Fitting a nanobody to a bacterial phytanoyl-CoA dioxygenase

A glutamate on one of the target's helices stands out at this site, a negative charge set near leucines and small polar side chains. The target is a bacterial phytanoyl-CoA dioxygenase, possibly a single domain of it, and the binder is a 115-residue nanobody. Every structure and binding outcome here is a computational estimate, and none has been measured.

Target sequence: MDWRETFIQELRRDGFALRPQAASPELLSLLESVFPPSTTAPSEAPRRGGQRNVLDVPAAVTAASEGLGVRALAQSVLGRECFVARALLFDKTAEANWKVRWHQDLTIAVREQRETPGFGPWTHKEGVTHTLAPDSLLNRMLALRIHLDDCGEENGPVRVLPGTHLQGRLTEADINDKKARIAPVTCLARRGDVLAFHPLLLHASSPATKPGHRRVLHLEFAADELPDGLEWRWKV

Starting nanobody: EVQLVESGGGLVQAGESLRLSCAASGSTSGIYFMGWYRQPPGKQREGVAAIVLDKYKLYAESVKGRFAISKANAKNTVYLQMNSLRPEDTAVYYCKVRQGSRPYWGQGTQVTVSS

Numbering runs sequentially along each chain and follows no antibody scheme. The glutamate is the target's Glu66, which at the start meets the binder's Phe33, Tyr37, Lys96 and Arg98. The binder's CDR2 loop lies against the helix bearing target Glu26 through Ser33, while its framework reaches target Gln75, Arg80 and Glu81. Each step mutates the binder and is compared with the baseline, the best design so far.

Is the binder predicted to bind better or worse after p.Tyr56Leu + p.Ser101Val? Tyr56 in CDR2 rests on target Ser29, Leu30 and Ser33, and Ser101 in CDR3 only grazes target Val61. Worse, the prediction says, so the baseline stays. Leu56 meets target Glu26, Leu27 and Leu30, and Val101 reaches Pro58 and Val236. The binder shifts, gaining contacts through Tyr32 but losing Val52's packing and Arg45's hydrogen bond to target Gln75. Leucine may cover the helix less well than a ring, though either mutation could be responsible.

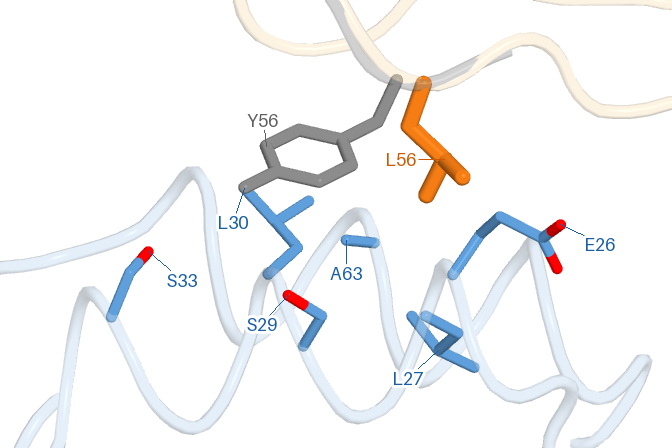
Close-up of p.Tyr56Leu near target Glu26, Leu27, Ser29, Leu30 and Ser33, with the old side chain gray, the new one orange and target residues blue. Here and below, any dashes link polar atoms that lie close in one sampled model; the text goes by what most predictions agree on, which may be fewer bonds.

Which direction does predicted binding move with p.Leu58Gln + p.Arg98Asn? Leu58 in CDR2 lies against target Glu26 and Leu68. Arg98 in CDR3 forms a salt bridge with target Glu66, touches Val236 and sits near the like-charged Arg71. Sharply downward, as modelled, and the pair is dropped. No reliable binding arrangement emerges, so new contacts cannot be read. Losing a hydrophobic side chain and a salt bridge together plausibly costs too much.

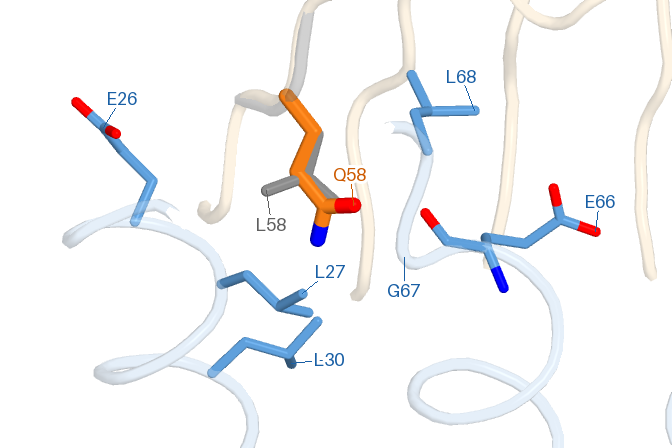
p.Leu58Gln overlaid on the baseline's pose, near target Glu26, Leu27, Leu30 and Leu68.

Is p.Val52His + p.Lys57Glu a good idea or a bad idea for modelled binding? Both lie in CDR2, where Val52 nestles against target Leu30 and Thr62, and Lys57 just brushes target Glu26. A bad idea: predicted binding drops steeply, and neither mutation is kept. The model cannot place this variant with confidence. Histidine may be too bulky and polar for valine's spot, and the new glutamate may repel target Glu26.

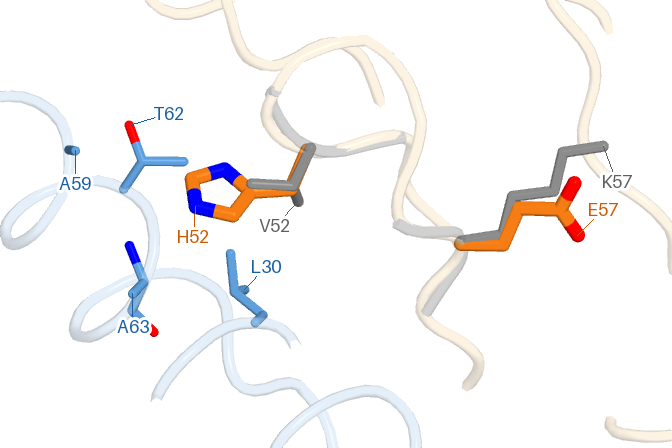
p.Val52His + p.Lys57Glu overlaid on the baseline's pose, with target Leu30, Ala59, Thr62 and Ala63.

After p.Phe33Tyr + p.Tyr56Phe, does computed binding to the target go down? Phe33 in CDR1 leans on target Thr62 and Glu66, while Tyr56 covers target Ser29, Leu30 and Ser33. No, it is predicted to go up instead, and this becomes the baseline. Tyr33 hydrogen-bonds to Glu66, Phe56 keeps the old ring's contacts, and framework Gln44 gains a hydrogen bond to the backbone of target Glu81. Giving the carboxylate a hydroxyl partner is a likely benefit, but this step cannot separate the two mutations.

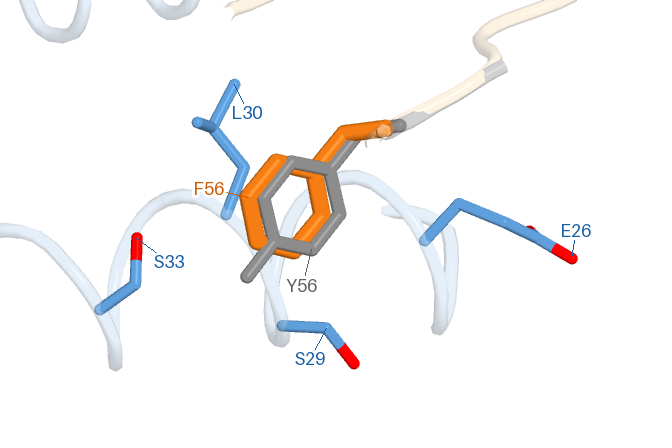
p.Tyr56Phe beside target Glu26, Ser29, Leu30 and Ser33.

What does p.Phe56Leu do to the predicted strength of the complex? The ring being replaced spans target Ser29, Leu30 and Ser33. The mutation weakens the modelled complex greatly, so Phe56 stays. Leu56 touches target Glu26 and Leu30 but neither serine. The binder's Gln44 loses its new hydrogen bond, Leu58 leaves target Leu27, and Lys96 comes near the like-charged target Arg71. With only one mutation the inference is cleaner: hydrophobicity seems insufficient here without a ring's broad face.

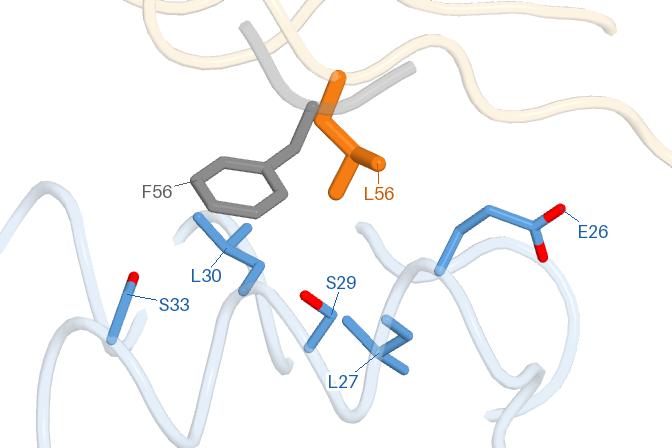
p.Phe56Leu beside target Glu26, Leu27, Ser29, Leu30 and Ser33.

Is the binder expected to bind better or worse after p.Tyr33Phe + p.Leu58His? Tyr33 rests on target Glu66 and hydrogen-bonds to it, and Leu58 sits among target Glu26, Leu27 and Leu68. Much worse, by the prediction, leaving the baseline unchanged. No trustworthy pose is found. Phe33 was compatible with a pose in the starting design, so suspicion falls more on a polar histidine among the leucines, although the lost hydroxyl may add to the cost.

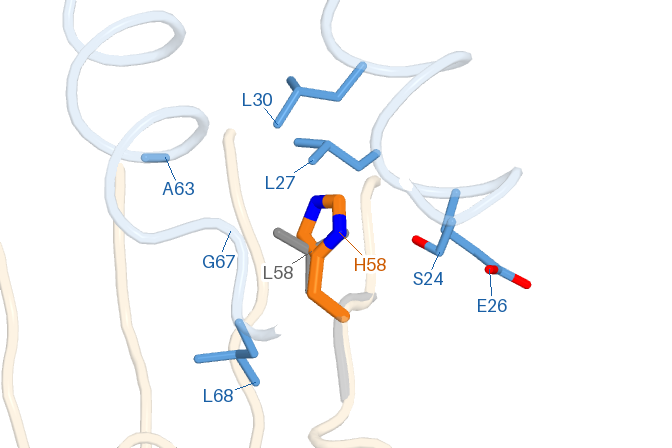
p.Leu58His overlaid on the baseline's pose, near target Glu26, Leu27, Leu30 and Leu68.

Which direction does modelled binding move with p.Phe56Tyr + p.Arg98Glu? Phe56 lies over target Ser29, Leu30 and Ser33. Arg98 pairs with target Glu66, touches Val236 and remains close to Arg71. Far downward in the calculation, and the pair is discarded. The variant's placement is too uncertain to show contacts. Since the starting design held a pose with Tyr56, the likelier cause is the charge reversal, which would set a carboxylate against target Glu66.

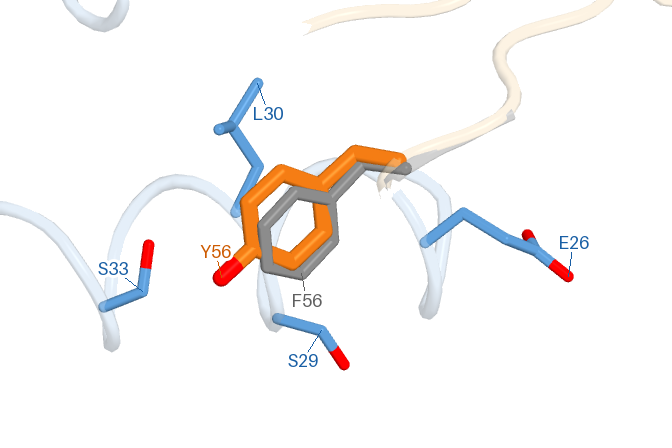
p.Phe56Tyr overlaid on the baseline's pose, beside target Glu26, Ser29, Leu30 and Ser33.

And p.Phe56Ile, good idea or bad idea for computed binding? It replaces the same ring over target Ser29, Leu30 and Ser33. A bad idea, with a large predicted drop, so the ring remains. Ile56 holds only Leu30, and the binder's Lys96 again approaches target Arg71. Like leucine, isoleucine misses the serines, which supports the inference that this position needs an aromatic shape.

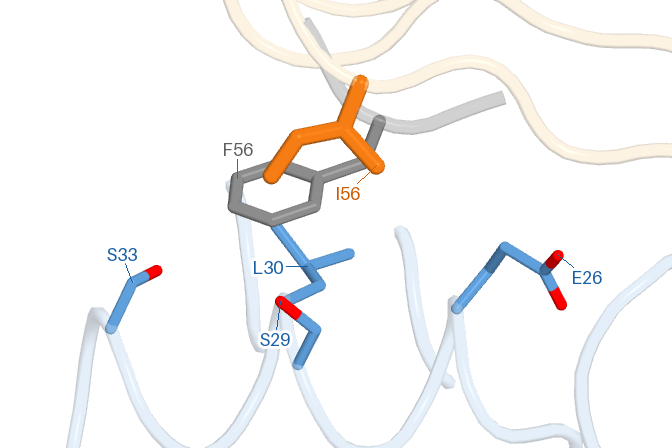
p.Phe56Ile beside target Glu26, Ser29, Leu30 and Ser33.

Is binding predicted to go down after p.Tyr32Ile + p.Ser101Phe? Tyr32 in CDR1 touches target Thr62, and Ser101 has no lasting contact with the target. No, computed binding goes up, and both mutations join the baseline. Ile32 settles on target Pro58, while Phe101 spreads across Asp56, Val57, Pro58 and Val61. The binder's Arg98 is no longer close to target Arg71, though Gln44 loses a hydrogen bond to the backbone of target Gly79. Burying this largely nonpolar patch probably helps, but neither mutation can be credited alone.

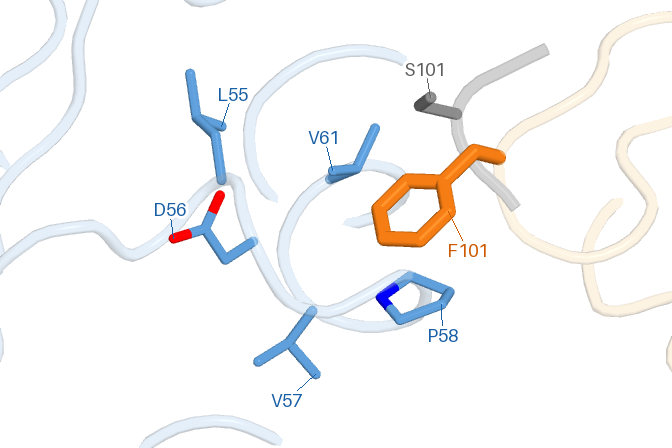
p.Ser101Phe with target Leu55, Asp56, Val57, Pro58 and Val61.

What does p.Phe56Tyr + p.Arg98Lys do to the modelled strength of the complex? Phe56 still covers target Ser29, Leu30 and Ser33, and Arg98 now lies against target Val61 while bridging to Glu66. The complex is predicted to weaken severely, and the pair is not kept. Tyr56 hydrogen-bonds to Ser33, and Lys98 retains the salt bridge but loses Val61. These modest changes do not explain so large a fall. Perhaps lysine cannot reproduce the geometry of arginine's flat guanidinium group.

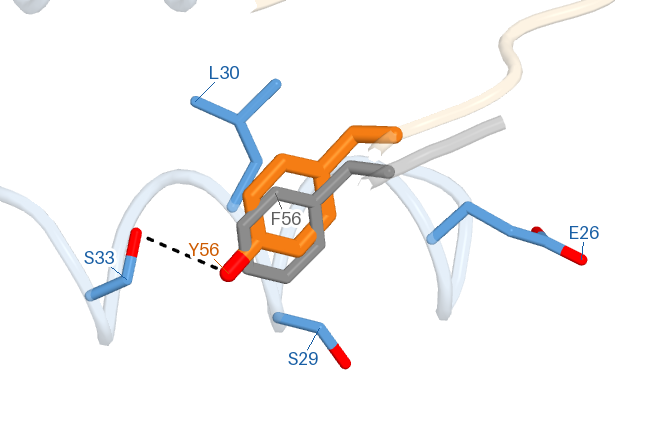
p.Phe56Tyr near target Glu26, Ser29, Leu30 and Ser33.

Would the binder be predicted to bind better or worse after p.Tyr33Asp + p.Leu58Ile? Tyr33 lies against target Thr62 and Glu66, and Leu58 against target Glu26 and Leu27. Far worse, apparently: the prediction yields no dependable pose, and the baseline stands. Aspartate removes the ring and would put negative charge beside Glu66, making it the more obvious suspect. Isoleucine's different branching could also matter.

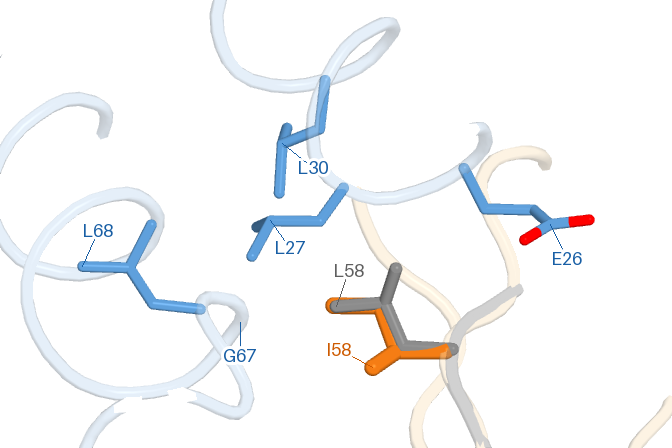
p.Leu58Ile overlaid on the baseline's pose, near target Glu26, Leu27, Leu30 and Leu68.

Which direction is binding expected to move with p.Ile32Ser + p.Leu58Asn? Ile32 rests on target Pro58, and Leu58 on target Glu26 and Leu27. Steeply downward, as computed, so both old residues stay. Ser32 trades Pro58 for a hydrogen bond to target Thr62, and Asn58 touches only target Leu68. The binder's Val52 loses Thr62, while Leu53 picks up target Ala59. The new contacts seem poor compensation for the hydrophobic packing given up.

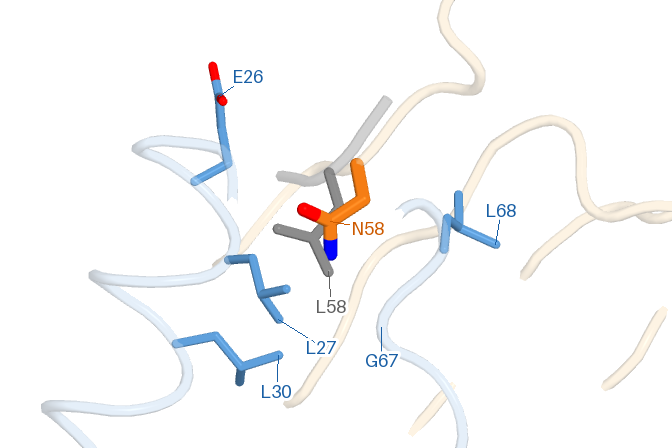
p.Leu58Asn among target Glu26, Leu27, Leu30, Gly67 and Leu68.

Good idea or bad idea for modelled binding: p.Tyr33His + p.Lys96Arg? Tyr33 touches target Thr62 and Glu66, and Lys96 in CDR3 forms a salt bridge with that glutamate. A bad idea, since predicted affinity falls a long way, and neither is carried forward. His33 keeps the packing and hydrogen-bonds to Glu66, Arg96 keeps the bridge, and the binder's Val52 and Leu58 also come to touch Glu66. However, Arg98 loses its own salt bridge. The rearranged cluster may crowd it out, suggesting that fit matters as well as charge.

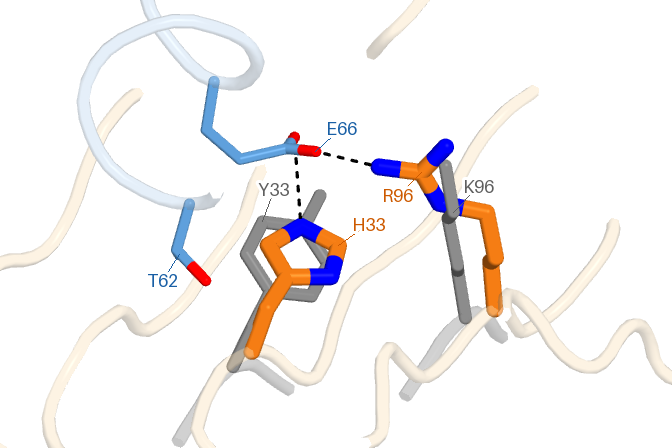
p.Tyr33His + p.Lys96Arg with target Thr62 and Glu66.

Does predicted binding to the target go down after p.Tyr33Ala + p.Arg98Ile? Tyr33 leans on target Thr62 and Glu66, while Arg98 touches target Val61 and pairs with Glu66. Yes, the model has it going down a great deal, and the baseline is retained. Both new side chains merely skim Thr62 and Glu66. The binder's Leu53 moves from target Leu30 to Ala59, and Lys96 nears target Arg71. Stripping a ring and a positive charge from around the glutamate probably outweighs Gln44's regained hydrogen bond to target Gly79.

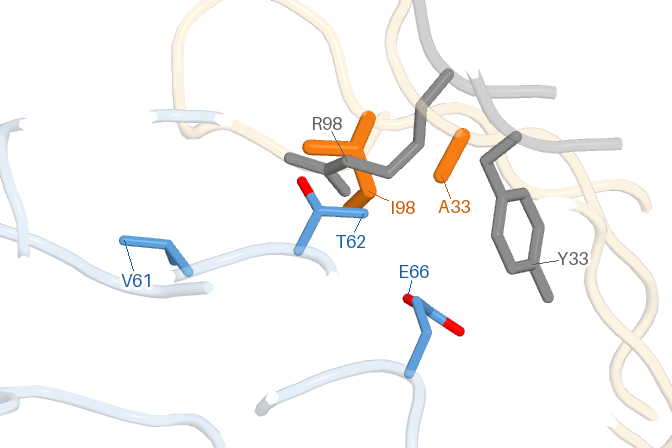
p.Tyr33Ala + p.Arg98Ile with target Val61, Thr62 and Glu66.

What does p.Phe56Tyr do to the computed strength of the complex? Phe56 lies across target Ser29, Leu30 and Ser33. The mutation strengthens the predicted complex and joins the baseline. Tyr56 keeps that packing and adds a hydrogen bond to Ser33, the likely source of the gain. This result implicates p.Arg98Lys in the earlier fall, because that variant differs from this one only at position 98. It also suggests that p.Phe33Tyr drove the gain when paired with p.Tyr56Phe, although the background was different then.

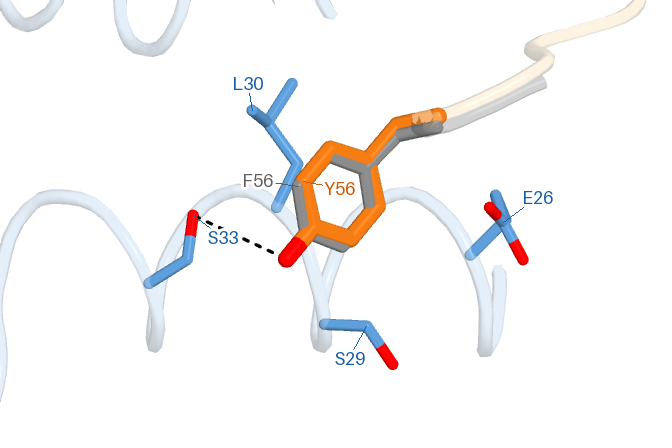
p.Phe56Tyr beside target Glu26, Ser29, Leu30 and Ser33.

This design is the best overall, with a confidently modelled interface and predicted binding far better than the start's. Its net changes are p.Tyr32Ile + p.Phe33Tyr + p.Ser101Phe.

Final nanobody: EVQLVESGGGLVQAGESLRLSCAASGSTSGIIYMGWYRQPPGKQREGVAAIVLDKYKLYAESVKGRFAISKANAKNTVYLQMNSLRPEDTAVYYCKVRQGFRPYWGQGTQVTVSS

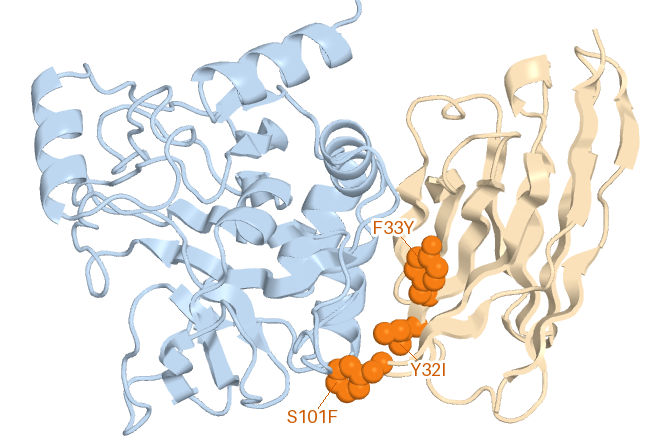
The whole final complex, with the target pale blue, the binder pale orange and the side chains that differ from the start as orange spheres.

The predictions favor a binder that surrounds target Glu66 with hydrogen bonds from Tyr33 and Tyr37 and salt bridges from Lys96 and Arg98. Over target Ser29, Leu30 and Ser33, they favor an aromatic ring at binder position 56, preferably tyrosine. The binder's Val52, Leu53 and Leu58 supply hydrophobic packing around target Leu27, Leu30 and Leu68, and Ile32 and Phe101 are favored as a pair around target Pro58. Framework Gln44 and Arg45, never mutated here, hold the edge at target Gln75, Arg80 and Glu81.

The clearest things to avoid are leucine or isoleucine at binder position 56 and lysine in place of Arg98. On the less certain evidence of paired mutations, the predictions also disfavor acidic or small side chains facing target Glu66, p.Tyr33His together with p.Lys96Arg, and polar replacements at binder positions 32, 52 and 58.